Designing a helical minibinder against a Jatrophihabitans STAS domain

The chemical problem at this site was to cover greasy patches on helices and strands while accommodating the arginines scattered among them, since burying a charge without a partner is costly. The target was a STAS domain-containing protein from Jatrophihabitans, possibly just one domain of it, and the binder was an 86-residue minibinder with two helices. All structures here were modeled, so every effect on binding is a prediction rather than a measurement.

Target: MAASAPHEHRPAEAVPFVGVEVATLSADHLRASLRVTGTVLPSSAPMLTSVLRTHLASGRRYLRVDLAAASVTDPEVIQTLVAARRSVSALGGMLVFDNAGPRVVDAIRRATLYVRADQLTSAS

Starting binder: MERRRSRRERRKERIMRRELREMLRELREIFREKFRRLSASSGGGSKEVRAQFRRKLRKLVRDLVREFRRERRMMRRWYEFERRQQ

Structure prediction before any mutation:
């Protein structure tokens, strides 16, 4: 008896996990617009970053992530979003989070400022 | 010829400007706290150290304003792009 057969019930690669979906709304050779739907948790944030990396690998540098239908409250997810934005900026591009609720906007702002302001007094 | 921006787009630009103002205000608050700690810990610090600290703040402010303008331009292009896809 073989140790295991191929996984017959492997989720379809396009099937979203319960509670989170990332969809590409539009794209061309330089830019992509994405929509995140559902509650983003630390366990599901890698799905978003994987989609972003796929677009970057295709040569895109200007990314819009629409958060109108998303719920983001976990600080670890906020840190992931800020890190993703910095990574795209390091490539010369821009990542924008659009339609985020006020608390998410505030959290992203504070996380961004904390890193930059800390550099004002860092020993070098 | 400049394209007319919708009421929704103008509202988003107002929100973006408000966020820039909030970011600069919070940055100044953080700057004051860090500057106070610097002055207390070094017995006031040298004039050169304090001047460099203020120069770094001014550069950061300029960078944030430039990033805001880039973001605004990108968002305008996204709305134009979406309209052309219609």
């Amino acid at each position: 008896m073989a140790a295991s057969a191929p996984h017959e019930h492997r989720p379809a690669e396009a099937v979203p996990f319960v509670g989170v979906e990332v969809a590409t709304l539009s794209a061309d050779h330089l830019r992509a617009s994405l929509r995140v739907t559902g509650t983003v948790l630390p366990s599901s944030a890698p799905m978003l970053t994987s989609v972003l990396r796929t677009h970057l690998a295709s040569g895109r540098r200007y990314l819009r992530v629409d958060l109108a239908a998303a719920s983001v409250t976990d600080p670890e997810v906020i840190q992931t979003l800020v890190a993703a934005r910095r990574s795209v900026s390091a490539l010369g591009g821009m990542l924008v989070f659009d339609n985020a609720g006020p608390r998410v906007v505030d959290a992203i702002r504070r996380a961004t400022l904390y890193v930059r302001a800390d550099q004002l007094t860092s020993a070098s | 010829m400049e394209r007319r921006r919708s009421r929704r787009e103008r509202r988003k630009e107002r929100i973006m400007r408000r966020e820039l103002r909030e970011m600069l205000r919070e940055l100044r608050e953080i700057f004051r706290e860090k500057f106070r700690r610097l002055s207390a810990s070094s017995g006031g610090g040298s004039k050169e150290v304090r001047a460099q600290f203020r120069r770094k703040l001014r550069k950061l402010v300029r960078d944030l304003v430039r990033e805001f303008r880039r973001e605004r331009r990108m968002m305008r292009r996204w709305y134009e792009f979406e309209r052309r896809q219609q």

Every replacement was made in the binder, on the working design, meaning the best one up to that point.

Variant 1. R70N/M74L/F81E changed the second helix, where R70 had rested on target M94, M74 on target Y62, L63, R64, M94 and V96, and F81 on target D28. Applied to the starting binder, the set was predicted to benefit binding, and it became the working design. L74 kept target Y62 and M94, N70 only grazed M94, and E81 paired with target R31. Less positive charge facing an arginine-rich surface may have helped, though no replacement was isolated.

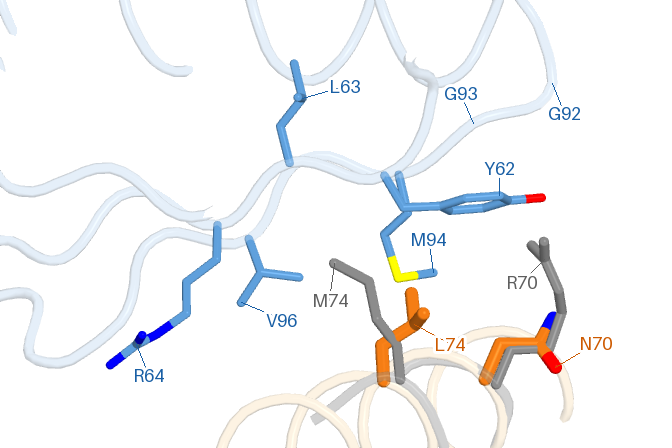
M74L and R70N near target Y62, R64, M94 and V96, with old side chains gray, new ones orange and target residues blue. These views use one predicted model apiece and draw its polar contacts as dashes; the description keeps to bonds found in a majority of the models.

Variant 2. L27Y/I30V/E71Y/E81K altered L27 and I30, which lay against target L113 and A117, and the glutamates paired with target R85 and R31. The change sharply decreased predicted affinity. No reliable pose emerged, so contacts could not explain it, but giving up two salt bridges was a plausible cost.

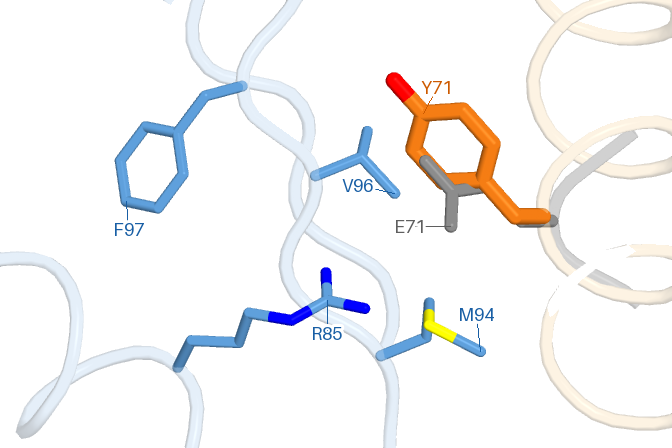
E71Y beside target R85, M94, V96 and F97.

Variant 3. In D63W/L74A/Y79H, D63 had grazed target R116, L74 had covered target Y62 and M94, and Y79 had hydrogen-bonded to target D98. This binder fell far below the working design in modeled binding. W63 lay against target R116, but A74 lost Y62, H79 hardly reached D98, and binder K12 lost its links to target D98 and N99. The smaller side chains probably left the strand face poorly covered.

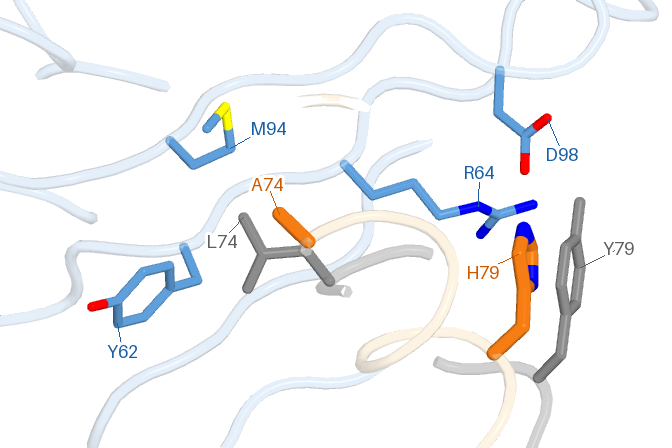
L74A and Y79H with target Y62, R64, M94 and D98.

Variant 4. E19L/E22N/D63N/Y79R replaced E19, which touched target V105 and paired with R109; E22, which had no steady partner; D63, at the edge of target R116; and Y79, bonded to target D98. It left the predicted hold much looser. R79 formed a salt bridge with target D98, but the pose shifted and binder K12 lost that same aspartate. Removing three acids while adding an arginine likely suited this basic site badly.

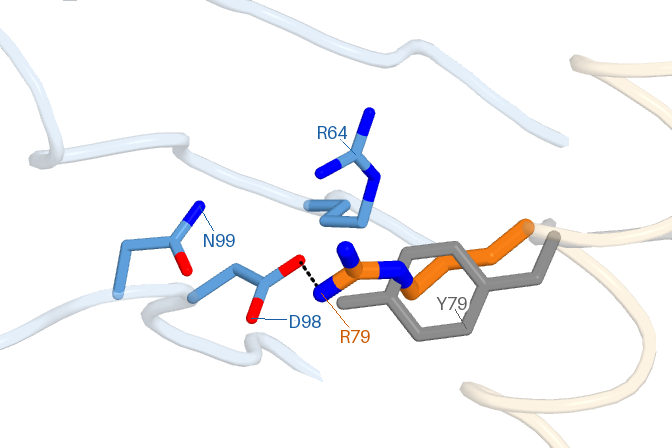
Y79R near target R64, D98 and N99.

Variant 5. E19K/E22A/E82K removed the acids paired with target R109 and R64, along with the unengaged E22. The set was predicted to be strongly detrimental. K19 only brushed target V105, K82 found no lasting partner, and binder I30 and F53 lost packing on target A117 and L120. Reversing two charges opposite arginines was a likely cause, with their shares unresolved.

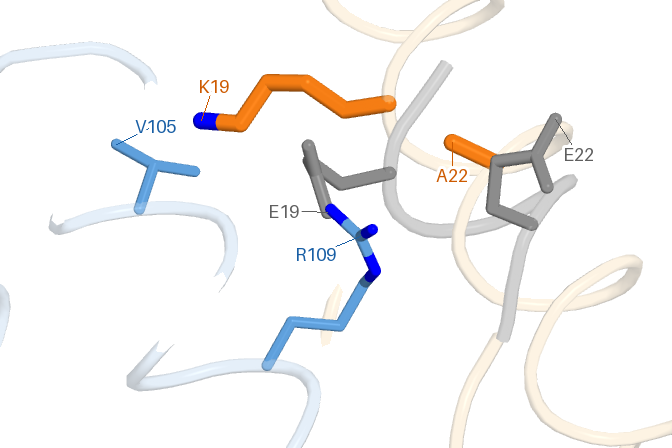
E19K and E22A near target V105 and R109.

Variant 6. E26A/E71R/E81K/E82D altered four glutamates, paired respectively with target R109, R85, R31 and R64. Computed affinity dropped steeply. R71 still covered target M94 and V96 but sat close to R85, while K81 gained target D28 at the price of approaching R31. The shorter A26 and D82 scarcely reached their partners, suggesting that reach mattered as well as charge.

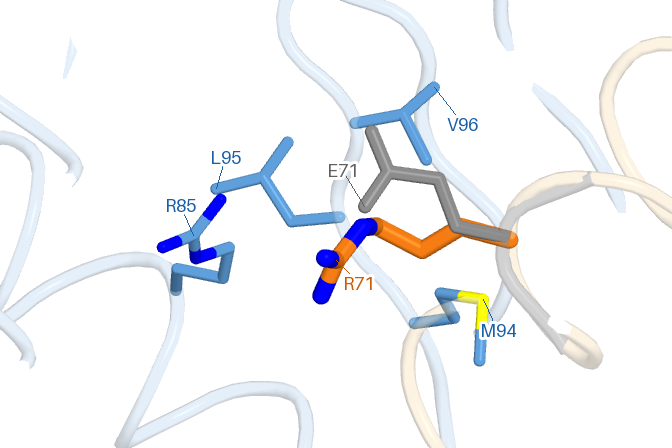
E71R among target R85, M94, L95 and V96.

Variant 7. E26F/F31W/L60F put larger aromatics where E26 had met target R109 and L113, F31 had met target L120, and L60 had spanned target R116, Q119 and L120. This binder was predicted to underperform the working design badly. Modeling settled on no trustworthy pose, so crowding against the target's helical face was only a guess.

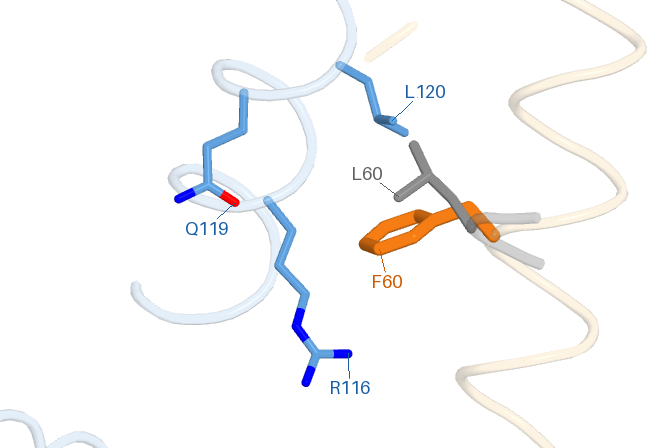
L60F beside target R116, Q119 and L120.

Variant 8. F31M/K34A/K56Y/L60N changed three residues around target L120, plus K34, which rested on target T121. The modeled grip became far weaker. M31 and Y56 still touched target L120, and N60 hydrogen-bonded to R116 but let go of Q119 and L120. A34 barely reached the target, and binder E19 lost its bridge to target R109. Thinner packing may have contributed, but no single culprit stood out.

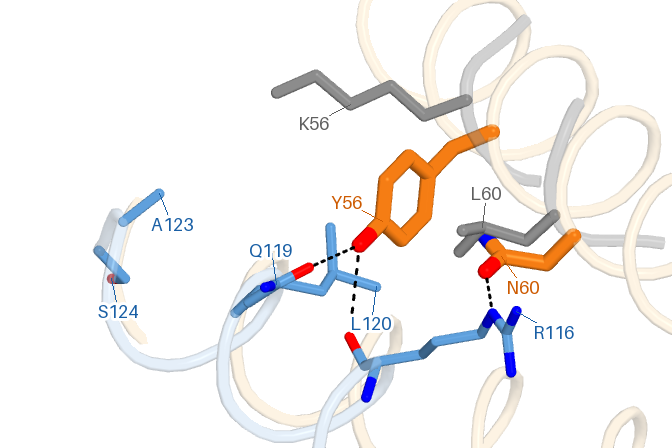
K56Y and L60N near target R116, Q119, L120 and A123.

Variant 9. In K56L/L57Y/D63E/W78F, K56 had leaned on target L120, L57 and D63 had only skimmed target L120 and R116, and W78 had lain on target Y62, L63 and R64. The set was predicted to be beneficial and became the working design. L56 and Y57 packed on target L120, joined by binder L27 and I30, though F31 withdrew. The longer E63 bridged to target R116, and F78 lay across target R31, A32, S33, L63 and R64. Better enclosure of the leucine and the new ion pair may together have outweighed losing the bridge from binder E81 to target R31.

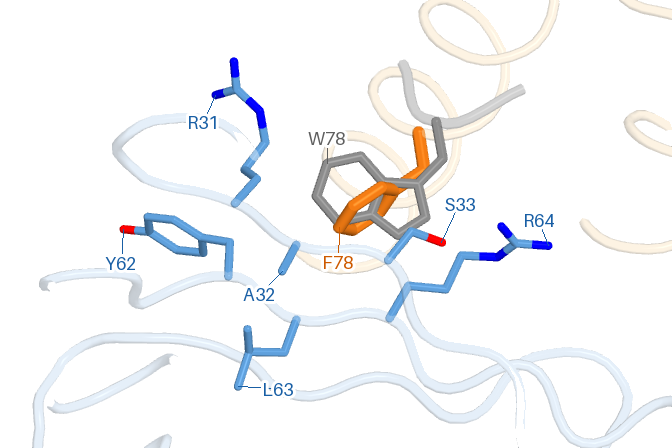
W78F over target R31, A32, S33, Y62, L63 and R64.

Variant 10. E19R/K34R/L56M replaced E19, on target V105 and R109; K34, hydrogen-bonded to the target's T121 backbone and S124; and L56, on target L120. Predicted affinity was essentially unaltered, and the working design stayed. R19 kept target V105, R34 bonded to the target's A117 backbone, and M56 touched target L120 and A123. Long side chains apparently found substitute contacts, and the bridge to target R109 seemed dispensable here.

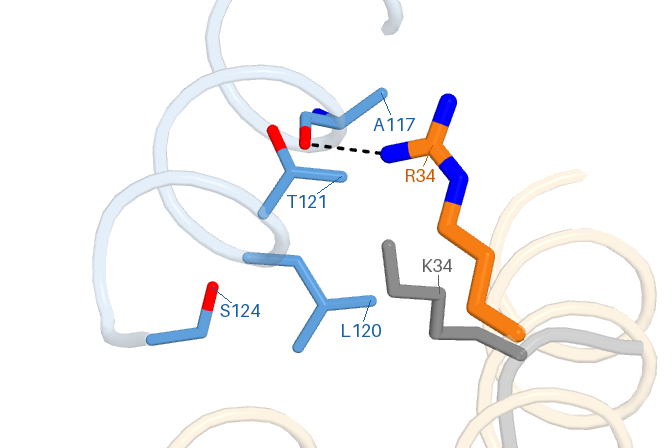
K34R near target A117, L120, T121 and S124.

Variant 11. L27D/L56T/Y57W changed three residues packed on target L120, with L27 also touching target L113 and R116. This binder trailed the working design by a wide margin in predicted binding. The pose shifted, with D27 bonding to target R110 and Y114, W57 moving to target L113, and T56 barely meeting L120. The new polar contacts probably could not repay the disruption of the hydrophobic cluster.

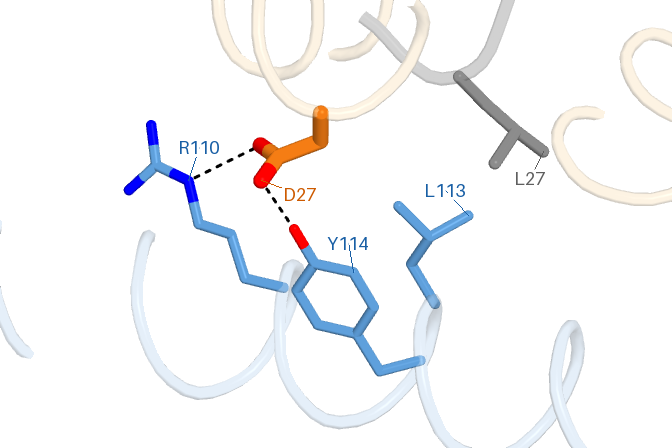
L27D near target R110, L113 and Y114, with the old binder laid onto the variant's pose.

Variant 12. In E26L/Y57F/E71W/Q85S, E26 had touched target L113, Y57 target L120, and E71 target R85, M94 and V96, while Q85 had grazed target S26. The expected hold was much looser. L26 spread over target R109, R110 and L113, but F57 and S85 had no steady partners, and W71 kept only target V96. Losing the bridge to target R85 and the packing from position 57 may have outweighed the added hydrophobic contact.

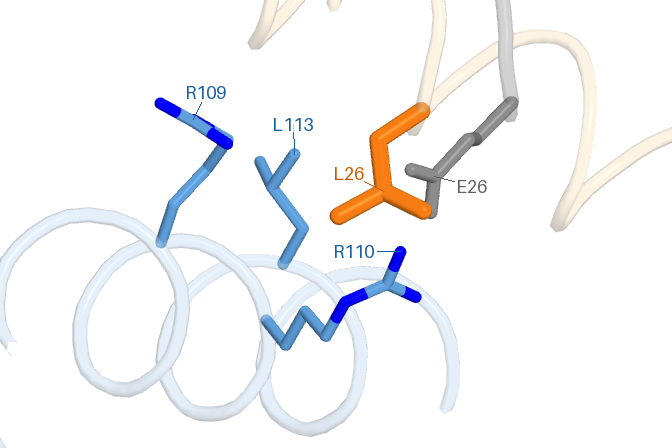
E26L against target R109, R110 and L113.

Variant 13. F53M/K59Q/L60G replaced F53, on target L120 and A123; K59, with no regular contact; and L60, on target R116, Q119 and L120. The set was predicted to be about neutral and was not kept. M53 and G60 hardly touched the target, but the pose shifted, Q59 reached target L120, and binder E22 and E26 settled on target R109. That rearrangement may have compensated, so leucine at 60 was apparently not essential.

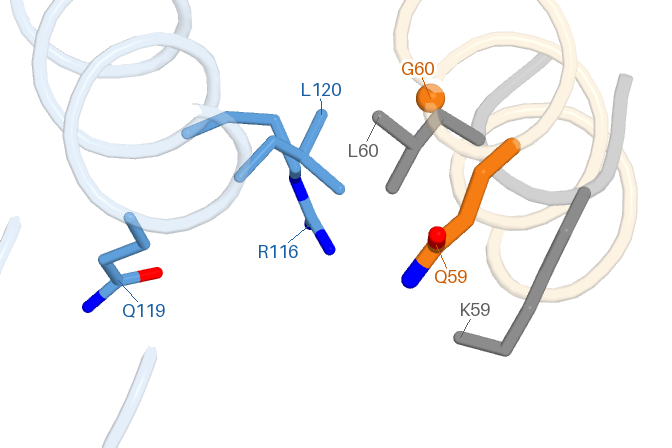
L60G and K59Q near target R116, Q119 and L120.

Variant 14. In L27M/L38F/L56M/E82R, L27 had spanned target L113, R116 and L120, L38 had brushed target S124, L56 had covered target L120, and E82 had paired with target R64. The change decreased predicted affinity. F38 packed on target S124, but M27 kept only R116, M56 moved to A123, and R82 faced the like charge of R64. Repulsion and a more exposed target L120 were both plausible costs.

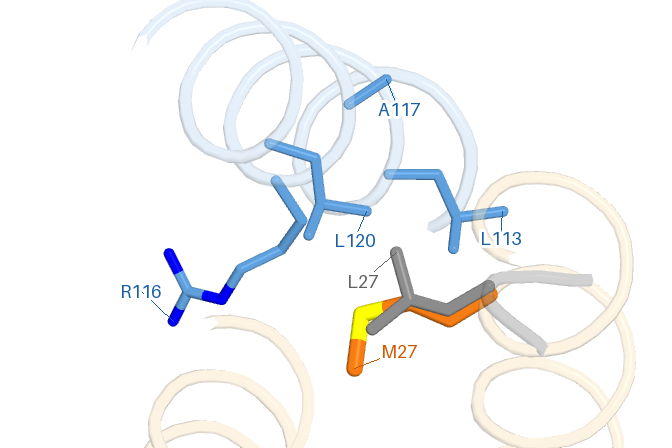
L27M beside target L113, R116, A117 and L120.

Variant 15. L38A/E71P/F78R changed L38, at the edge of target S124; E71, on target R85, M94 and V96; and F78, on the strands around target R31 and R64. This binder ranked far behind the working design in modeled binding, with no dependable pose. Proline could have disrupted the second helix, and arginine would have faced other arginines, but neither idea could be checked against contacts.

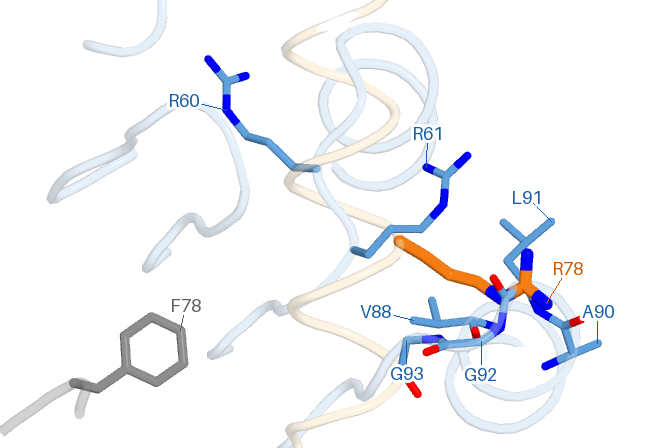
F78R near target R60, R61, V88 and L91, with the variant laid onto the working design's pose.

Variant 16. I30A/L64E/E67M replaced I30, on target A117 and L120, and L64 and E67, which respectively packed on and paired with target R116. It left the predicted hold about as it was, and was not carried forward. A30 and M67 made only glancing contacts, while E64 took over the salt bridge. Target R116 seemingly accepted its acidic partner from a different turn of the helix.

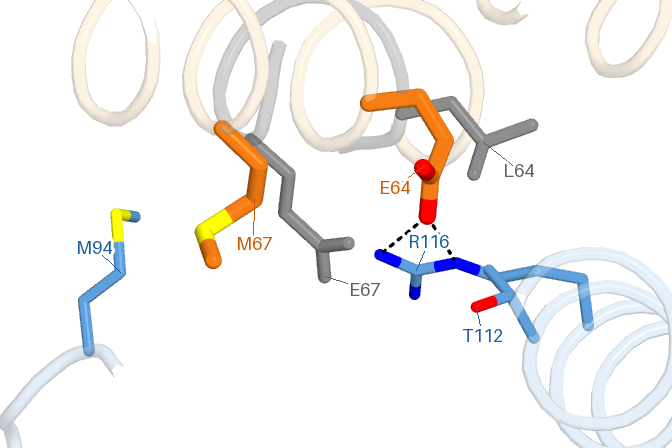
L64E and E67M near target M94, T112 and R116.

Variant 17. In L38F/L64S/E67S/F78H, L38 had skimmed target S124, L64 and E67 had flanked target R116, and F78 had covered the strands from target R31 to R64. The set was predicted to be highly detrimental. No convincing pose was available to show why. Serines favor helices poorly and offered target R116 no replacement acid, while histidine made position 78 more polar.

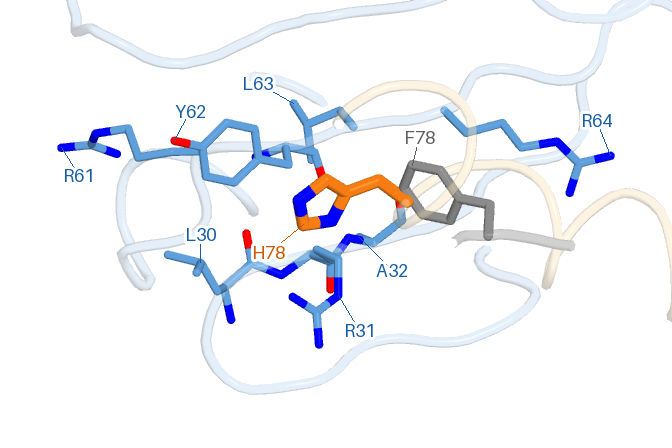
F78H near target R31, A32, Y62 and R64, with the variant laid onto the working design's pose.

Variant 18. L64M/E67A/F78V/Y79N altered the same two partners of target R116, the ring on the strands, and the tyrosine bonded to target D98. Computed affinity fell greatly, and the pose was again uncertain. Removing an acid and two neighboring rings may have weakened both contact regions at once.

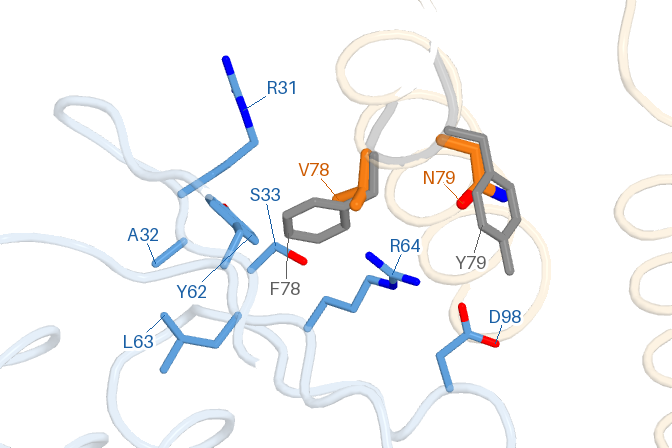
F78V and Y79N near target R31, S33, R64 and D98, with the variant laid onto the working design's pose.

The best design overall was variant 9, carrying K56L/L57Y/D63E/R70N/M74L/W78F/F81E. It was predicted to bind better than the start, with a confidently modeled interface.

Final binder: MERRRSRRERRKERIMRRELREMLRELREIFREKFRRLSASSGGGSKEVRAQFRRLYRKLVRELVREFRNERRLMRRFYEEERRQQ

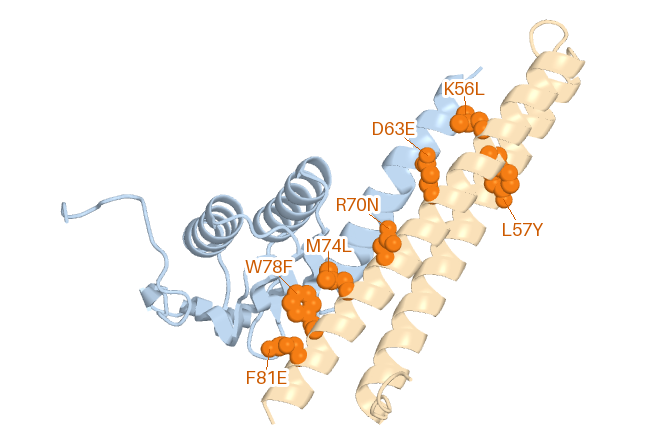
The whole final complex, with the target pale blue, the binder pale orange and side chains differing from the start as orange spheres.

Because replacements always came in groups, the lessons for individual positions remain inferences. On the target's helical face, the predictions favored a hydrophobic cluster around L120, built from binder L27, L56 and Y57, with I30, F53 and L60 proving more negotiable. They also favored glutamates reaching target R116, from binder 63 and either 67 or 64, and a long hydrogen-bond donor at binder 34 near target T121.

On the strands, they favored leucine at binder 74 over target Y62, M94 and V96, phenylalanine at 78, and binder Y79 and K12 bonded to target D98. Glutamates at binder 71 and 82 met target R85 and R64, and every variant that altered either was predicted to bind worse. The predictions argued against positive charge at those two positions, an acid at 27, small or polar residues at 78, and several bulky rings added together against the helical face.